The binder covered a stretch of the target's β-sheet and neighboring loops, a surface where hydrophobic side chains lay among acidic and basic ones. The target was the [ribosomal protein bS18]-alanine N-acetyltransferase from Gemmatimonadota, and the binder was a 92-residue minibinder. All structures and effects described here were predicted by a structural model and, though plausible, were not verified by experiment.

Target sequence: MTVIVRPAIDADIESVALIEQSSFSDPWPRPGFEPLVRAPRCMFIVAEEAPSEGVAGYSVARWVEDEAELLNIAVADEQRGKGIGGVMLDHVVRGLEERGIRHIFLEVRDSNTAARELYRSRGFRELSRRAGYYQRPTEDAIVLAWRRGG

Starting binder: MEYKLKYKGKELSFKDADSFYRALKEILREEGVKKSLSELRELLSTGVLEIYVNGKYIKNPFDKRKSTDPEAQEPAFILVVALLRLIEEKLE

Predicted structure:
């Protein structure tokens, strides 16, 4: 079993939107993804299992100067538990680092223990907390930061 | 990139991120914003400090999913990243 990470294309958008809807209580609408396929200073990638069975996950990051934000990372429900999130995160962090990024920020639900552990294992550290940031249900966000070199 | 700060009757403009960053850091220290996004949000909501990026006034940069002004989305992202960096650097 091989996981392939590649840039997103227009044909992926329907699958990405479905994963987004199943993953977040306040999902980006489908038109929110379409511009990102060709956006400057944006890394929009998808993960597939080979041979291709469709999109198993996606991630979006944006940057300005040497600082980035990981806006979304999600794995399709039926594909979880296979390490796909880690593969995507490693690809994104490496790709951003190669572009000269020195700081990466993200937000994650307080209750999402698996994601928080994954981020911590990749060097992300808790920076701050945003009270009531998430809805349905209302929940705090933990803001995490990654810094090049530790 | 163009940045502007309006603070206590003063208006300061910047052509580069480093100068903007230093000035913003000093203002946050003076206002007692240390490591809390809640403190920062509160300060911005009062209007004591107004921040403009590329000419767009950004009142609540951390509410980026609720912005209805497409022209403000990129400036708000730029400001969020800058503010998170300041908090990471421990403003004290």

At the start, the binder's third helix made most of the contacts, running from target R41 and R62, past V64 and E67, to F105 and L127. Each step changed one or two binder residues in the parent, meaning the best design up to that point.

## Step 1: F77E and I78V

In helix 3, F77 rested against target R62, W63, V64 and E69, and its neighbor I78 also touched V64. With F77E and I78V, the binder was predicted to bind worse and had no reliable placement on the target. Lost hydrophobic packing and a new negative charge near target E69 were both plausible causes.

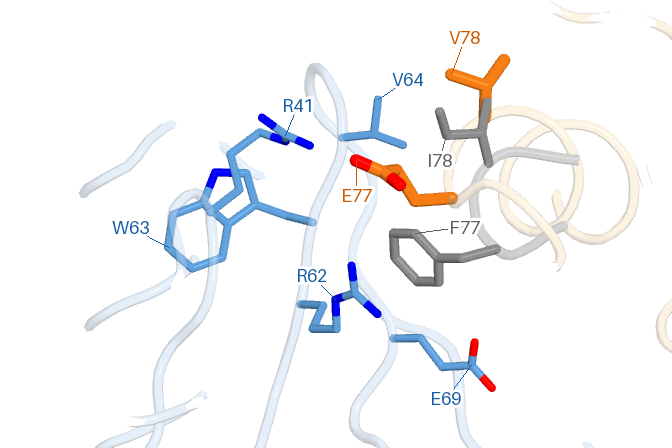
F77E and I78V near target R62, W63, V64 and E69, with old side chains gray, new ones orange and target residues blue. Each close-up shows one of several predicted models, with close polar atoms joined by dashes; the text follows the consensus of the predictions, so the two can differ.

## Step 2: S36N

S36, in a binder loop, only grazed target S128. The calculation disfavored asparagine there and could not place the variant with confidence. So slight a contact did not explain the result.

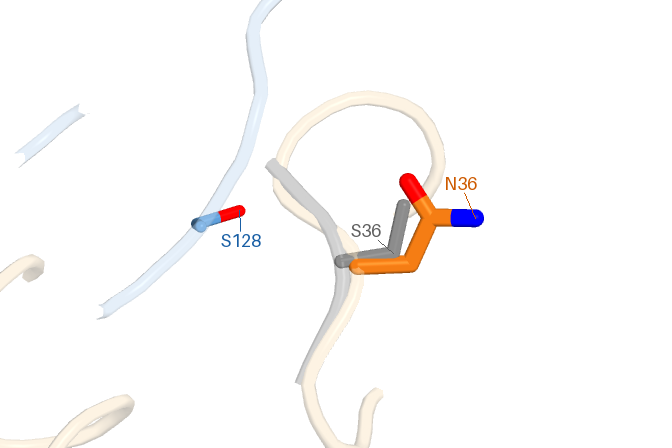
S36N beside target S128.

## Step 3: E74D and E88L

Early in helix 3, E74 formed salt bridges with target R41 and R62. Near the other end, E88 hydrogen-bonded to target H103 and lay against F105 and L127. Changing both gave a predicted loss and an uncertain pose. Leucine could not keep the hydrogen bond and aspartate had less reach, but their effects could not be separated.

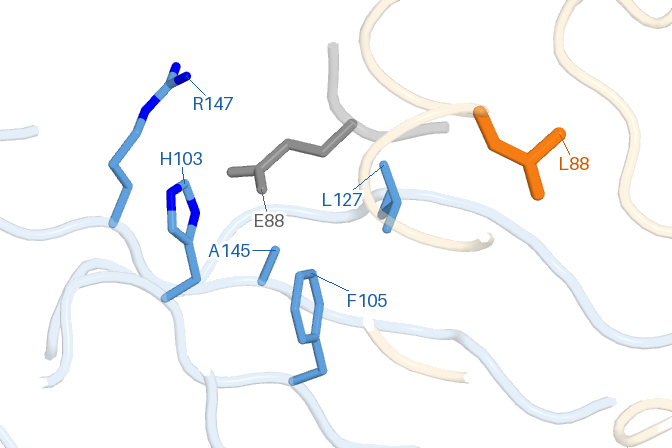
E88L among target H103, F105, L127, A145 and R147.

## Step 4: A82E and I87L

Also in helix 3, A82 brushed target E67, while I87 leaned on target L127. The pair A82E and I87L was disfavored, and no dependable pose emerged. Target E67 may have repelled the new glutamate, or leucine may have fitted less well against L127.

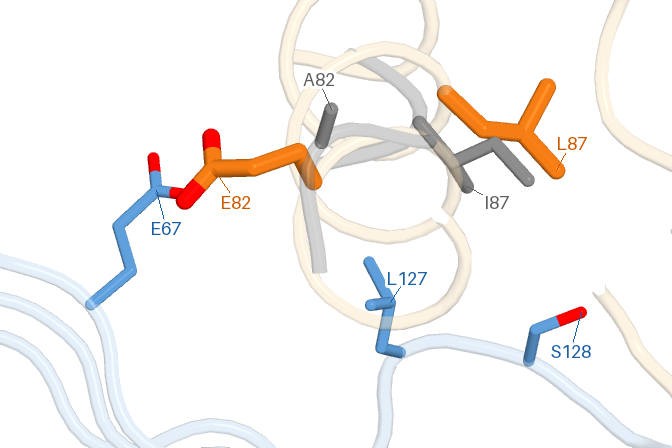
A82E and I87L with target E67, L127 and S128.

## Step 5: I78V

Made alone, I78V removed one carbon from a side chain touching target V64. This variant was predicted to bind worse. Its placement was unresolved, but valine probably offered V64 less surface to pack against.

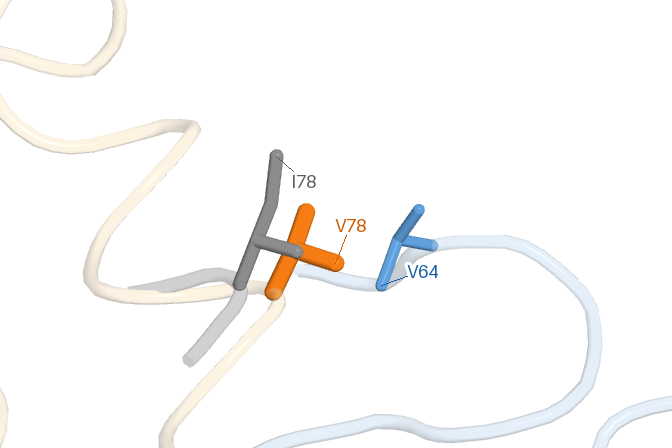
I78V next to target V64.

## Step 6: I78L

I78L kept the size of the side chain facing target V64 and moved its branch point. The result was a predicted loss, again without a clear pose. Together with step 5, this suggested that both the size and the shape of isoleucine mattered.

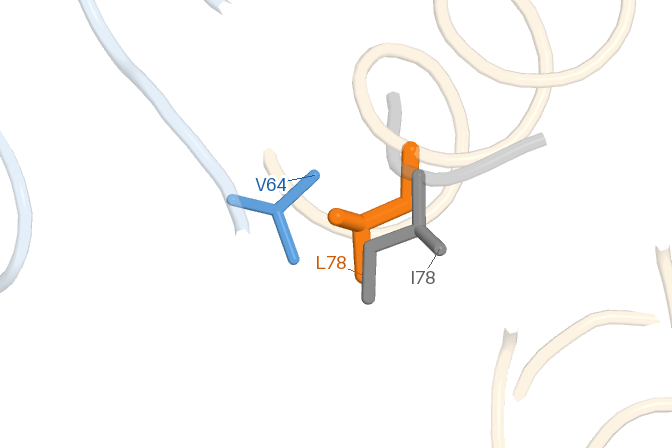
I78L next to target V64.

## Step 7: K35A

The loop residue K35 made only glancing contact with target S128. Trimming it to alanine was disfavored by the calculation and left the binder's position uncertain. The contacts offered no clear reason.

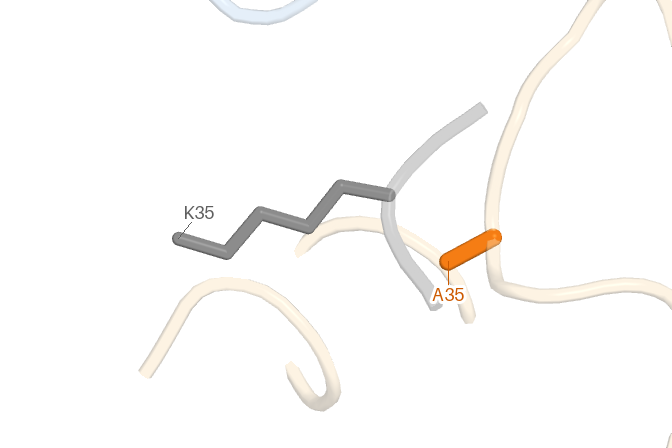
The K35A change in the binder.

## Step 8: F62L and F77L

The binder's loop residue F62 lay against target R130 and hydrogen-bonded to it through its backbone, while F77 covered target R62, W63, V64 and E69. With leucine at both positions, the design was predicted to bind worse and could not be placed reliably. Either flat ring may have supplied packing that leucine could not. The starting design remained the parent.

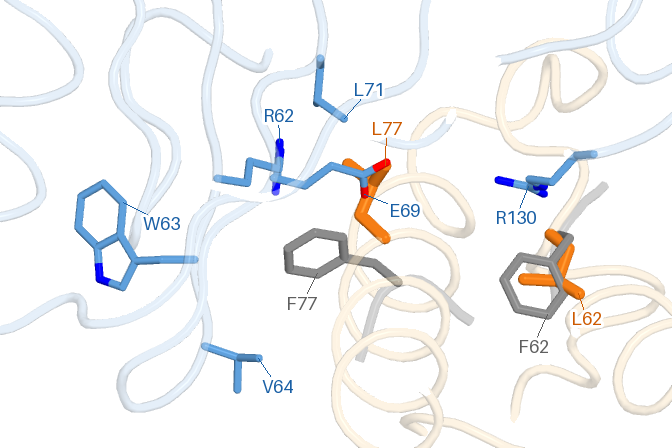
F62L and F77L with target R62, W63, V64, E69, L71 and R130.

## Step 9: L37E

In helix 2, L37 touched target S128 and R130. Replacing it with glutamate brought a large predicted gain, and this variant became the parent.

E37 formed a salt bridge with target R130, and the pose shifted. In helix 1, binder D18 gained a hydrogen bond to the backbone of target E65, and binder Y21 settled against target V64. Meanwhile, binder F62 lost its packing with target R130, and binder E74 its salt bridge with target R62. An acid probably suited this site because it complemented R130, which had sat close to another positive charge, the binder's own R41.

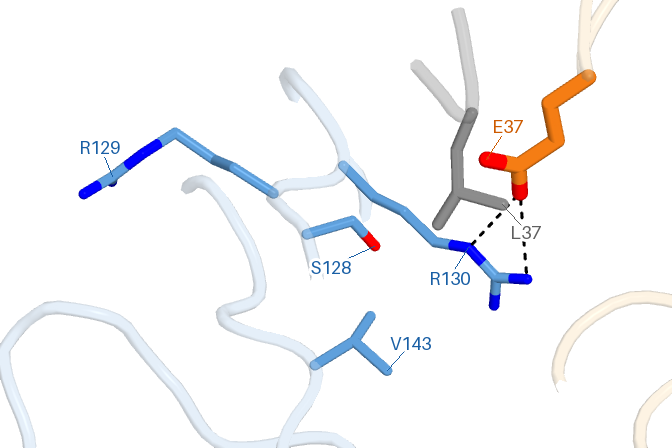
L37E with target S128, R129, R130 and V143.

## Step 10: D18N

D18 now touched target E65 and hydrogen-bonded to its backbone. D18N left predicted binding about the same, and the parent was kept. Asparagine preserved both contacts, suggesting that the negative charge was dispensable.

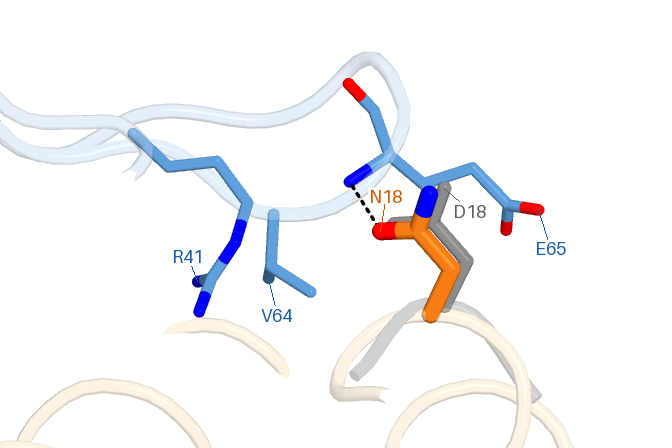
D18N near target R41, V64 and E65.

## Step 11: D18W

D18W put a bulky ring in place of the same small partner of target E65. The calculation disfavored it. Tryptophan lost the hydrogen bond and only skimmed target V64 and E65, so a short polar side chain seemed the better match for that backbone.

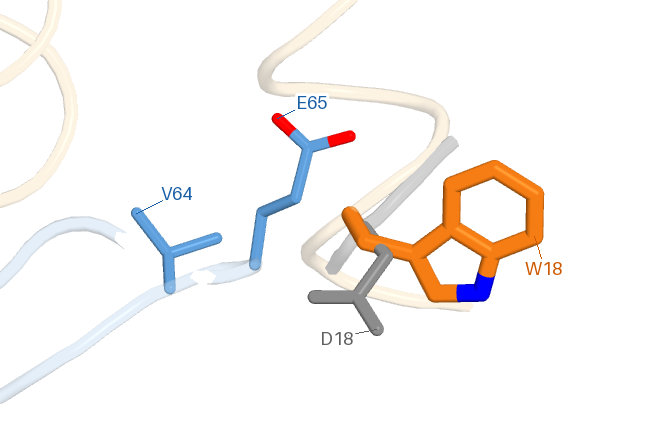
D18W beside target V64 and E65.

## Step 12: E37L and V80L

E37 held the salt bridge to target R130, and V80, in helix 3, scarcely reached target E69 and E107. With both changed to leucine, the binder was predicted to bind far worse, and its pose became uncertain. Undoing step 9 was a likely cause, though a larger nonpolar group beside two acids may have contributed.

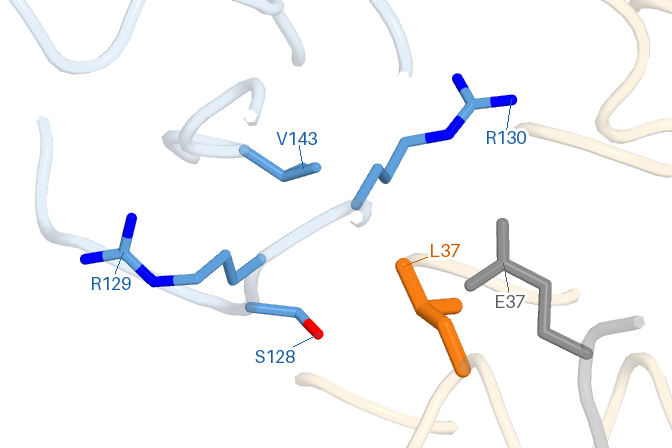
E37L with target S128, R129, R130 and V143.

## Step 13: A17G

A17, in helix 1, lightly touched target R41 and V64. Removing its methyl group produced a predicted loss. G17 still grazed V64, but binder D18 now sat near the like charge of target E65. Binder E74 and L91 lost their packing with target R62 and L127, respectively, although hydrogen bonds appeared elsewhere. Glycine's flexibility may have unsettled the helix.

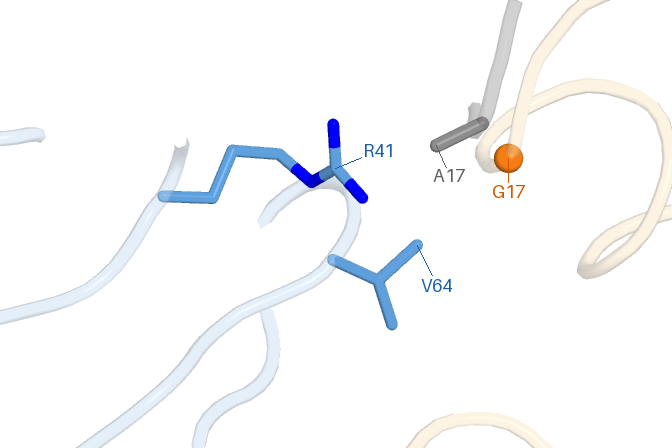
A17G near target R41 and V64.

## Step 14: Y21R and R85N

Y21 lay across target V64, E65 and E67, hydrogen-bonding to the last. From helix 3, R85 formed a salt bridge with the same E67 and touched target H103 and F105. Y21R with R85N was strongly disfavored.

R21 kept contact with V64 and paired with both acids, while N85 hydrogen-bonded to E67 but no longer reached H103 or F105. Binder Q73 also lost a hydrogen bond to the backbone of target G32. The new salt bridges apparently did not make up for what the two original residues had provided.

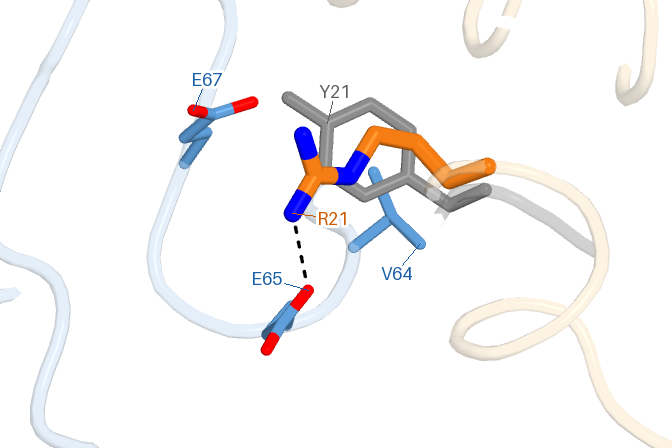
Y21R with target V64, E65 and E67.

## Step 15: E37W

Tryptophan replaced E37, the charged partner of target R130. This design was predicted to bind worse. W37 packed against the arginine but could not form a salt bridge, and binder L91 lost its packing with target L127. As with leucine, nonpolar contact seemed a poor substitute for an opposite charge.

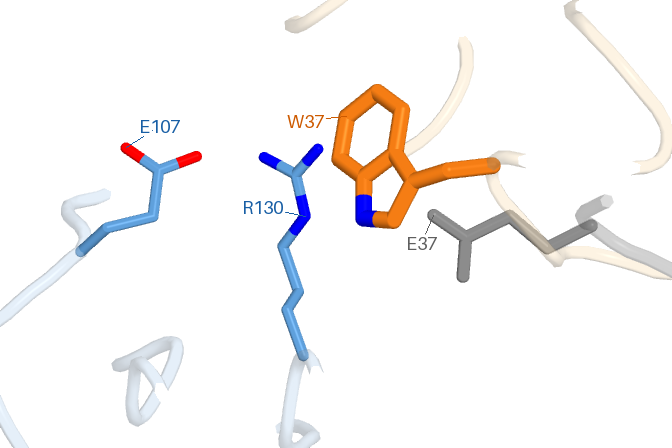
E37W near target E107 and R130.

## Step 16: R22K and L84V

R22, in helix 1, formed a salt bridge with target E65, and L84, in helix 3, sat against target F105 and V143. Together, R22K and L84V gave a large predicted loss.

Both new residues kept those partners. Elsewhere, however, the salt bridge from binder E37 to target R130 disappeared, as did hydrogen bonds from binder K66 and Q73 to target D26 and R62. The shorter side chains may have altered how the binder sat, at the expense of distant contacts.

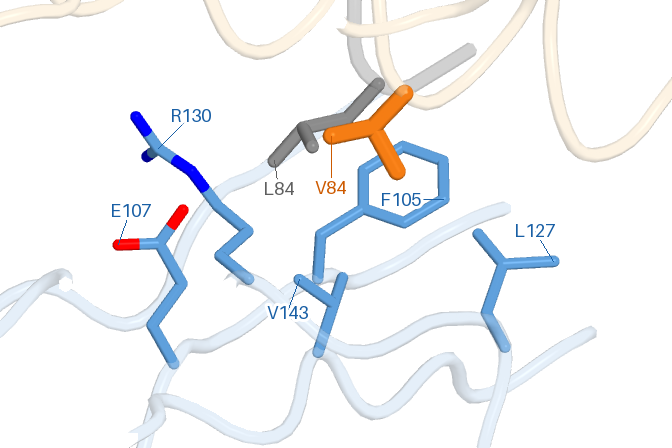
L84V among target F105, E107, L127, R130 and V143.

## Step 17: E74D and V80N

In the parent, E74 paired with target R41 and touched R62, while V80 had only marginal contact with target E69 and E107. The calculation favored E74D with V80N, and both were carried into a new parent.

D74 formed salt bridges with both target arginines, and N80 hydrogen-bonded to target E69, E107 and R130. Binder A17 also settled against target R41, while binder Q73 and L91 each lost a contact. Asparagine's amide, able to donate and accept hydrogen bonds, plausibly suited the mixed charges around it. Neither change was tested alone, however, and E74D had been part of a disfavored pair in step 3, on a different parent.

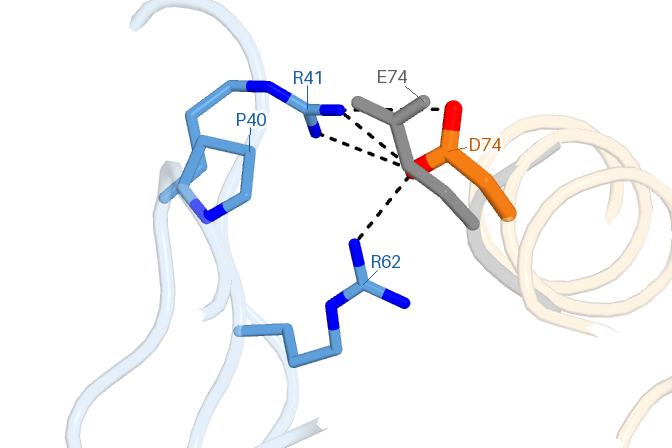
E74D with target P40, R41 and R62.

## Step 18: F77N and L84K

F77 still covered target R62, W63, V64 and E69, and L84 still touched target F105 and V143. With F77N and L84K, the design was predicted to bind worse.

N77 hydrogen-bonded to E69 but gave up W63 and V64. K84 kept its packing and formed salt bridges with target E69 and E107, yet came near the positive charge of target R130. Binder N80 lost its bond to E69. The new polar contacts probably competed with existing ones and failed to repay the loss of the ring.

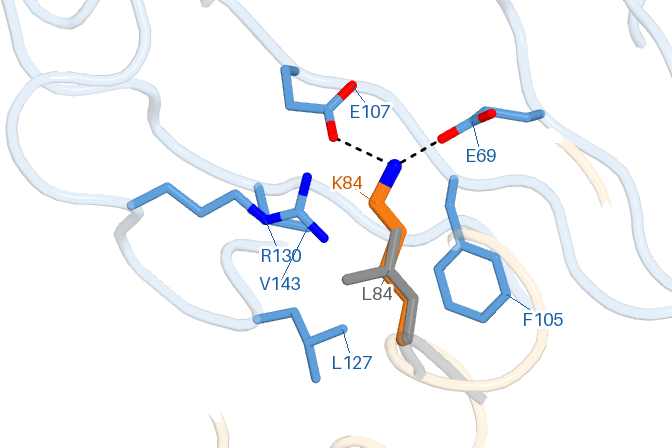
L84K among target E69, F105, E107, R130 and V143.

## The design and its target

The best design overall came from step 17 and carried L37E, E74D and V80N. It was predicted to bind far better than the start, with a confidently modelled interface.

Final binder: MEYKLKYKGKELSFKDADSFYRALKEILREEGVKKSESELRELLSTGVLEIYVNGKYIKNPFDKRKSTDPEAQDPAFILNVALLRLIEEKLE

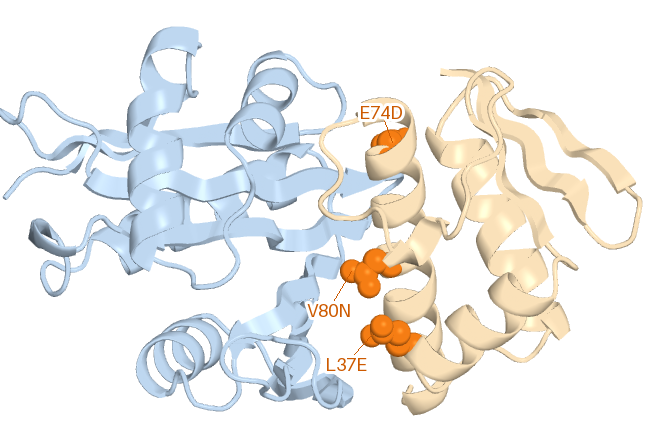
The whole final complex, with the target pale blue, the binder pale orange and the side chains that differ from the start as orange spheres.

The predictions favored keeping the hydrophobic face of helix 3: an aromatic ring at 77 over target R62, W63 and V64, isoleucine at 78 against V64, leucine at 84 on target F105 and V143, and isoleucine at 87 on target L127. Long polar side chains at 85 and 88 reached target H103 and F105. Of these positions, only 78 was changed alone, so the case for the others was less direct.

Around that face, the predictions favored matched polar partners. The clearest was an acid at binder position 37 for target R130. Aspartate at 74, facing target R41 and R62, was favored jointly with asparagine at 80, facing target E69, E107 and R130. In helix 1, aspartate or asparagine at 18 suited the backbone of target E65, while binder Y21, R22 and K25 engaged the acidic patch at target E65 and E67.

The calculation disfavored nonpolar residues at 37, tryptophan at 18, glycine at 17, the loop changes K35A and S36N, and variants that shrank the main packing residues or made them polar, even when those variants added salt bridges.